The binding site on Paracoccus arsenate reductase is crowded with arginines and lysines, with glutamates scattered among them and little plainly hydrophobic surface. A binder must fit against long, flexible, charged side chains that are already well solvated by water.

Target sequence: MSDYTIWHNPKCSTSRFVLQALRDSGADVTVRDYQAQPPTADELRAALDRLGIAPRELLRRKNTPYDDLGLADPSLSDDALIAAMADHPALIERPVVFGPQGARLCRPKETVFDLLGG

Starting minibinder, 73 residues: MDYRRELIRIRRRLKRIAKTLDYREFLELEREFWRIAREMPRSSEELRYMLYDLEDDFGELEEFFKAMMAAMQ

All structures and binding outcomes here are computed predictions, and none comes from an experiment. The binder meets the target mainly through helix 3, with help from helix 2. Each variant is made from and compared with the reference, the best design so far, which is initially the starting sequence.

## D53E and D57E

Both helix 3 aspartates meet target K62, D53 by packing and D57 through a salt bridge. Lengthening them to glutamate leaves predicted binding about the same, and the reference stands. E53 still packs against K62, E57 only grazes it, and binder Y49 gains contact with target R60. The salt bridge thus seems dispensable or easily offset.

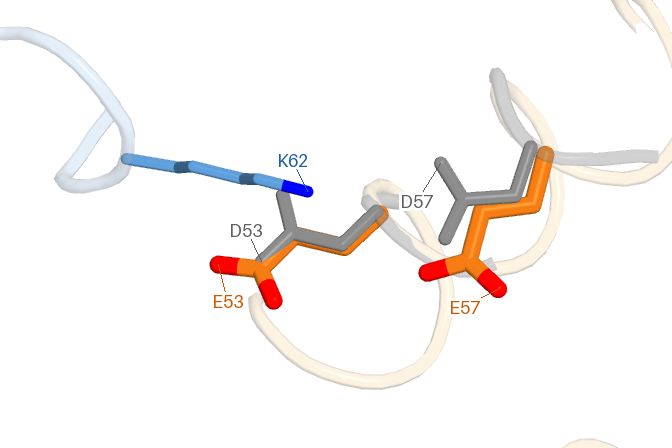
D53E and D57E beside target K62, with old side chains in gray, new ones in orange and target residues in blue. Here and below, any dashes link polar atoms that lie close in one sampled model; the text follows the consensus of the predictions, so the two can differ.

## D56L and E63D

On helix 3, D56 forms salt bridges with target R94 and R107 and hydrogen bonds with T14 and, through backbone, S13. Binder E63 pairs with target R16. This variant is expected to be a far weaker binder and is dropped. It has no reliable modelled pose. Placing leucine among arginines is a plausible cause, though the mutations are not separated.

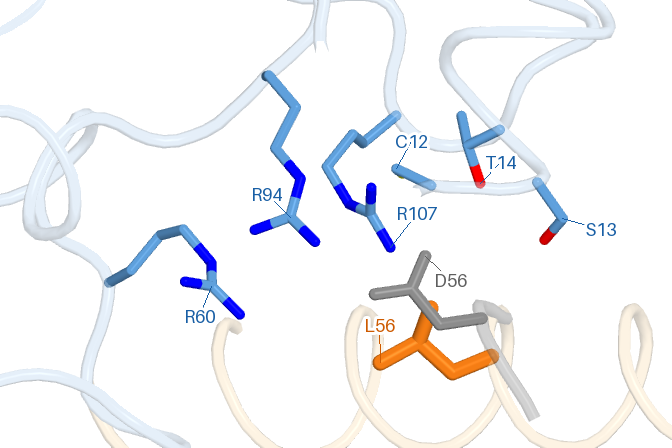
D56L among target S13, T14, R60, R94 and R107.

## E55R

E55, on helix 3, pairs with target R107, rests against P108 and hydrogen bonds to the K109 backbone, close to the like-charged E110. Reversing its charge brings a large predicted loss, so glutamate stays. The binder cannot be placed with confidence, perhaps because the new arginine repels R107.

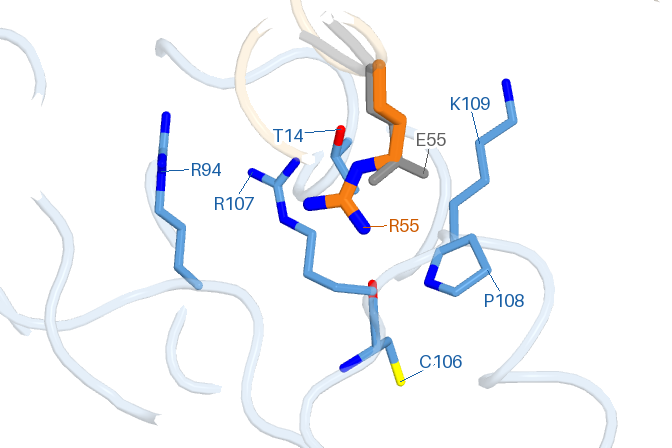
E55R, laid onto the reference pose, near target R107, P108 and K109.

## E60D

Helix 3 residue E60 forms a salt bridge with target R16. Shortening it makes little predicted difference, and the reference is unchanged. D60 hydrogen bonds to target S13 instead, while binder W34 loses contact with target E110. One polar interaction may compensate for another.

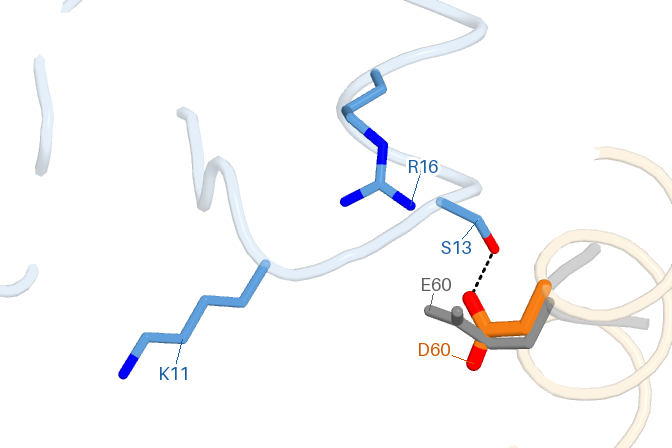
E60D with target K11, S13 and R16.

## E55L

Leucine replaces the glutamate that contacts target R107, P108 and the K109 backbone. Predicted binding holds about level, and the mutation is not adopted. L55 lies against R107 and P108. Binder D56 loses its bridge to target R94, among other losses, but binder E30 and R38 now pair with target K109 and D114, and binder R42 bonds to the R107 backbone. These gains may offset the missing carboxylate.

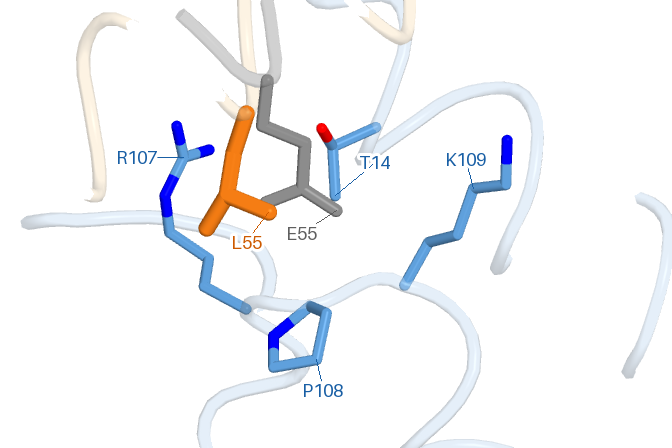
E55L with target T14, R107, P108 and K109.

## D56S and E63L

These mutations remove the acid that bridges target R94 and R107, along with one that pairs with R16. The result is a predicted loss, and neither is kept. S56 scarcely reaches R107, and L63 has no lasting target contact. Poorer charge pairing is the likely reason, though either position could be responsible.

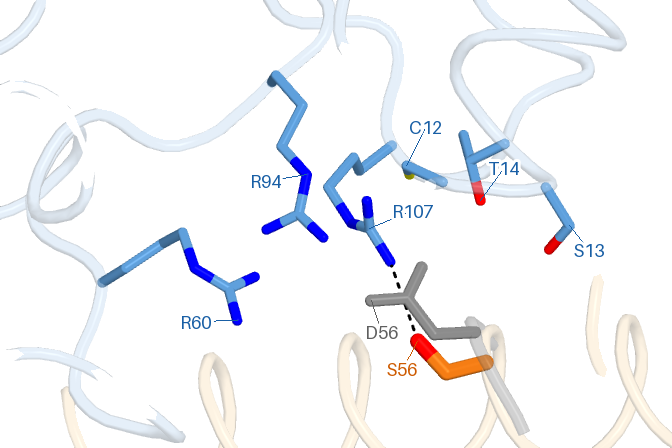
D56S among target S13, T14, R60, R94 and R107.

## R48M and Y49R

Early in helix 3, R48 packs against target E57 and Y49 against target R61. The variant is expected to bind about as well as the reference, which stays. M48 makes no steady contact, while R49 hydrogen bonds to the backbone of target R56 and binder E45 loses its bridge to that residue. The exchanges appear roughly to cancel.

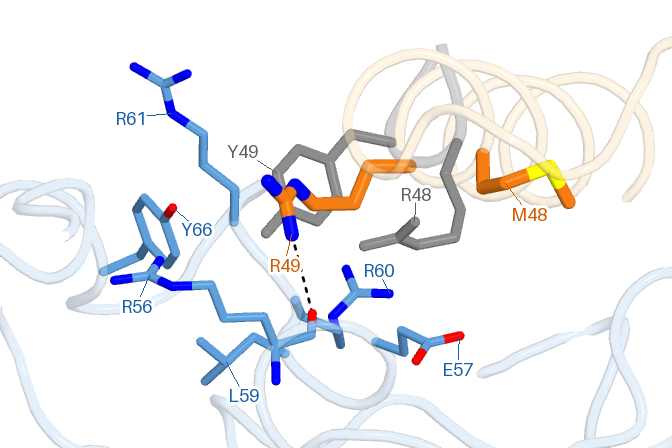
R48M and Y49R near target R56, E57, R61 and Y66.

## R42W and E55L

R42, in the loop before helix 3, only brushes target R107 and P108, whereas E55 engages both. Changing the two gives a large predicted loss, and the variant is set aside. W42 remains marginal, and L55 packs as it does alone. Since E55L by itself is neutral, R42W is implicated in this background. The compensating polar contacts seen with E55L alone are absent, which may explain the difference.

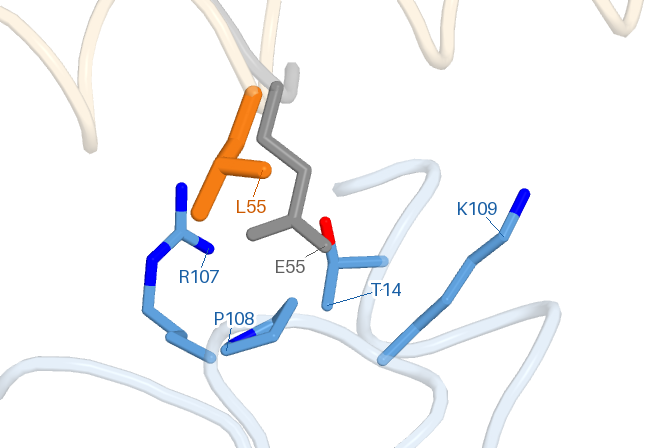
The E55L mutation of this pair, beside target R107, P108 and K109.

## W34H and E55N

W34, on helix 2, lies across target P108, K109 and E110, next to where binder E55 pairs with target R107. With both replaced, a much weaker binder is expected, so the reference holds. H34 misses K109, N55 hydrogen bonds only to target T14, and binder E45 and D56 lose bridges to target R56 and R94. The smaller side chains probably cover this patch less well.

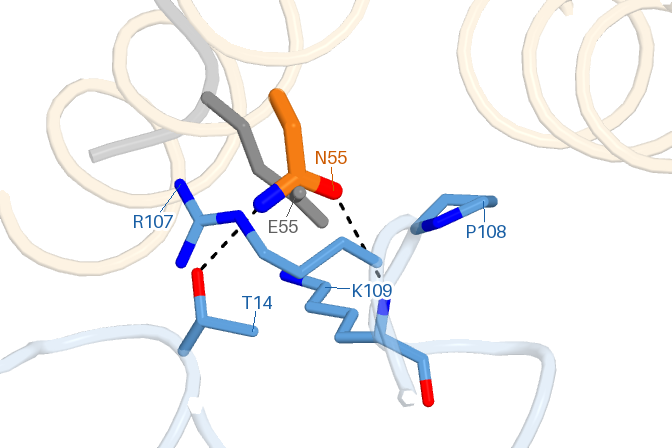
E55N with target T14, R107, P108 and K109.

## Y52N and E55W

Y52, midway along helix 3, packs against target E93 and R107 and makes a backbone hydrogen bond to R107, the salt bridge partner of E55. The pair yields a predicted loss and is discarded. N52 hydrogen bonds to R107 but lacks the ring's packing, while W55 rests on R107 and P108 without pairing charges. Either sacrifice could account for the result.

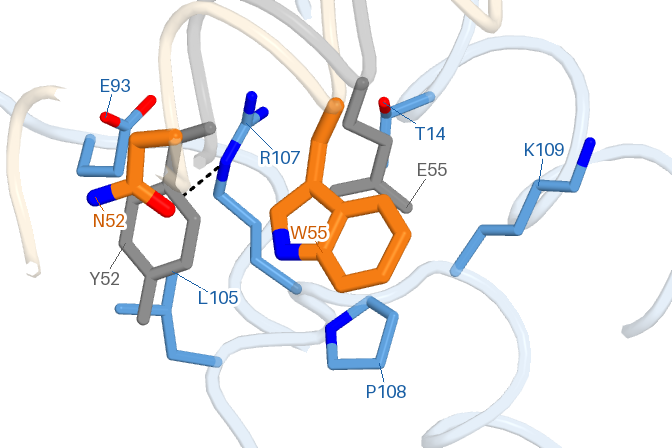
Y52N and E55W near target E93, R107, P108 and K109.

## E60D and E63D

Both glutamates, late in helix 3, form salt bridges with target R16. Shortening them together produces a predicted gain, and this variant becomes the reference. D63 keeps R16, while D60 merely skims target K62. Elsewhere, binder E46 pairs with target R61, and binder E55 bonds to target T14 and is no longer close to E110. As E60D alone is neutral, E63D seems to matter, alone or in combination, perhaps by letting the helix settle differently.

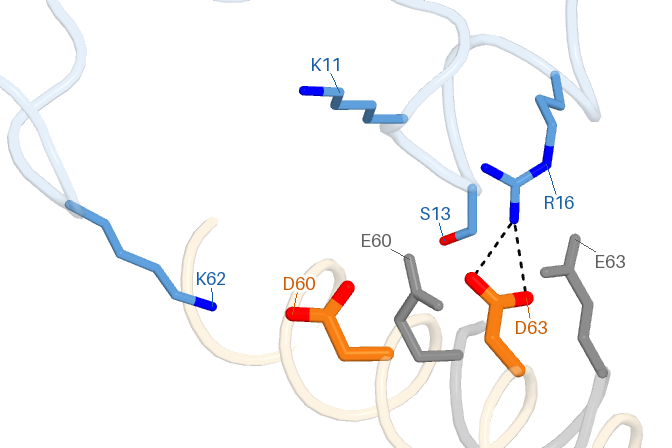
E60D and E63D with target K11, S13, R16 and K62.

## E45P and L51F

In the new reference, helix 3 residues E45 and L51 make only glancing contact with target R56 and P108, respectively. The variant is expected to be a weaker binder and is not kept. F51 does pack against P108, but P45 has no stable partner, and the recently gained E46 salt bridge and E55 hydrogen bond disappear. Proline may disturb the start of the helix, or the phenyl ring may shift its seating.

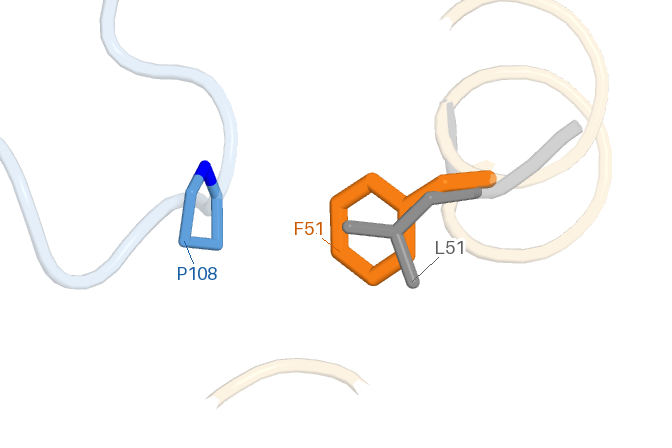
L51F beside target P108.

## S43D and Y49M

Loop residue S43 has no steady target contact, and Y49 leans on target R61. Here there is a predicted gain, and both mutations enter the reference. M49 nestles among target L59, R60, R61 and Y66, and binder E45 hydrogen bonds to Y66, although the E46 bridge and the E55 bond to T14 are lost. Flexible methionine probably fits this patch better. D43 still has no steady partner, but its charge could contribute near a basic surface.

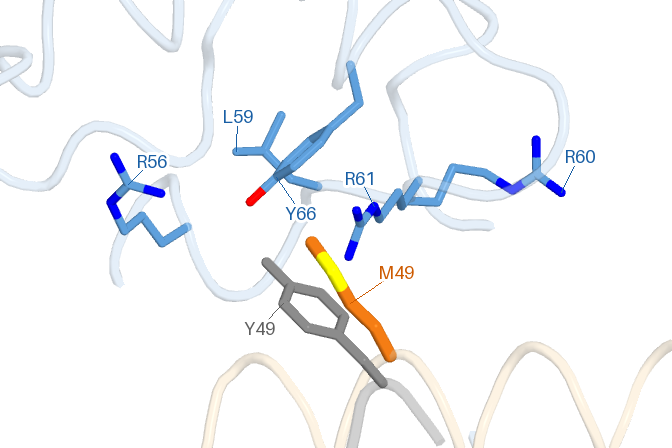
Y49M among target L59, R60, R61 and Y66.

## E45F and D56K

E45 now pairs with target R56 and bonds to Y66, while D56 bridges target R60, R94 and R107. A large predicted loss follows, and both acids stay. No trustworthy pose emerges. Lysine facing an arginine cluster is a likely cause, consistent with the other D56 variants, but E45F may add to the cost.

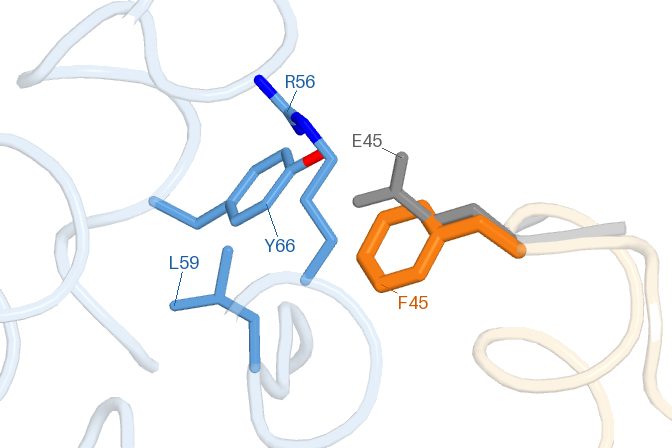
E45F, laid onto the reference pose, near target R56, L59 and Y66.

## R48N and Y52D

R48 touches target E57 and bonds to the R56 backbone, and Y52 lies against target E93 and R107. This variant is expected to be a far weaker binder and is dropped. Its placement is uncertain. Because R48 is replaced without net cost in the R48M and Y49R variant, suspicion falls on Y52D, which removes the ring and could put an acid near E93.

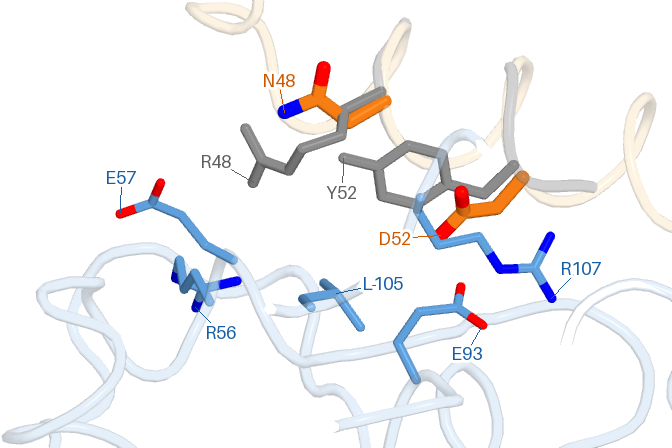
R48N and Y52D, laid onto the reference pose, near target R56, E57, E93 and R107.

## M49F and E55W

M49 sits among target L59, R60, R61 and Y66, and E55 contacts target T14, R107, P108 and K109. Aromatic rings at both positions bring a large predicted loss, leaving the reference in place. F49 misses L59, W55 only packs against R107 and P108, and binder W34 loses target K109. Both variants carrying E55W fare poorly, suggesting that its bulk is unwelcome, though neither isolates it.

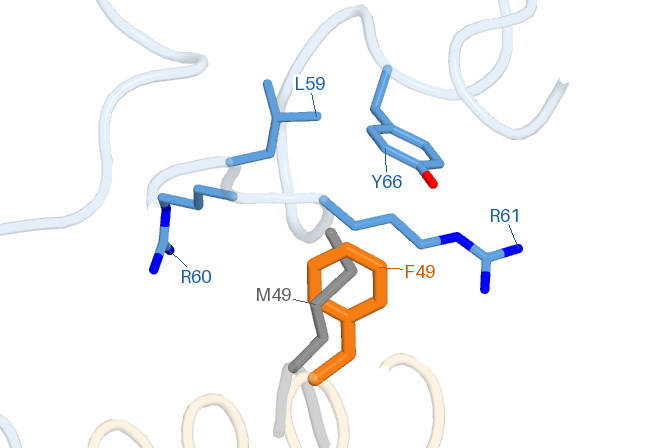
M49F among target L59, R60, R61 and Y66.

## W34Y

In the reference, W34 on helix 2 covers target P108 and K109. The tyrosine variant is expected to be a stronger binder and becomes the reference. Y34 keeps both contacts, and binder A37 now reaches P108, while binder M49 loses target R60. The smaller ring may let helix 2 approach more closely.

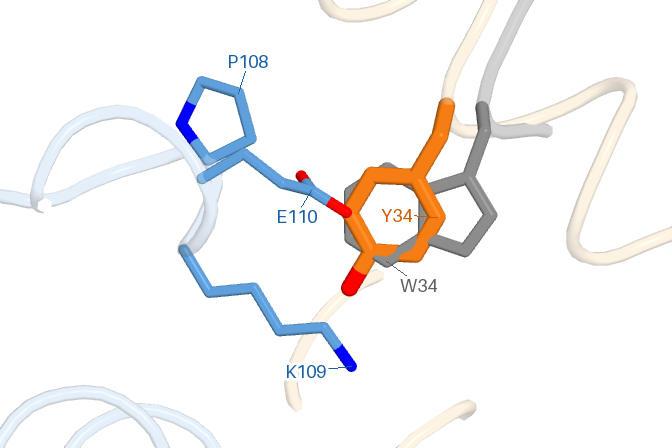
W34Y beside target P108, K109 and E110.

## What the target favors

The best design carries W34Y, S43D, Y49M, E60D and E63D. It is expected to be a far stronger binder than the start, and its interface is modelled with confidence.

Final sequence: MDYRRELIRIRRRLKRIAKTLDYREFLELEREFYRIAREMPRDSEELRMMLYDLEDDFGDLEDFFKAMMAAMQ

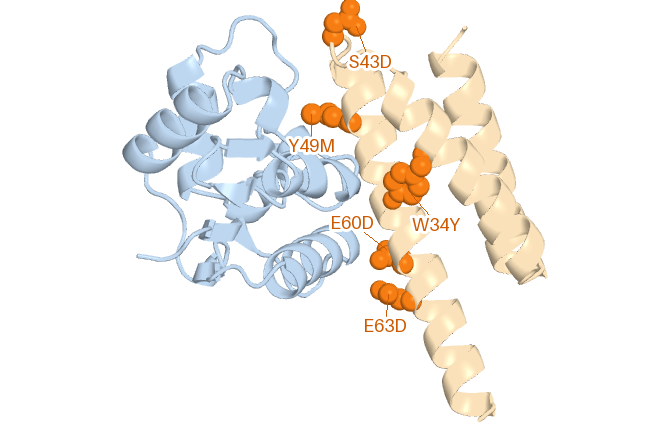
The final complex, with the target in pale blue, the binder in pale orange and side chains that differ from the start as orange spheres.

The predictions favor an acidic face on helix 3, centered on D56 against target R60, R94 and R107. Binder E55 also pairs with R107, although leucine is tolerated there. Toward the edges, binder E45, D57 and D63 meet target R56, K62 and R16, and aspartates at both 60 and 63 are preferred to glutamates.

For packing, they favor Y52 against target E93 and R107, Y34 with A37 over target P108, and flexible M49, tested together with D43, against target L59, R61 and Y66.

They disfavor a positive charge at binder position 55. On the less direct evidence of paired mutations, they also argue against replacing D56, putting small polar residues at 52 or tryptophan at 42 or 55, and combining W34H with E55N or E45P with L51F.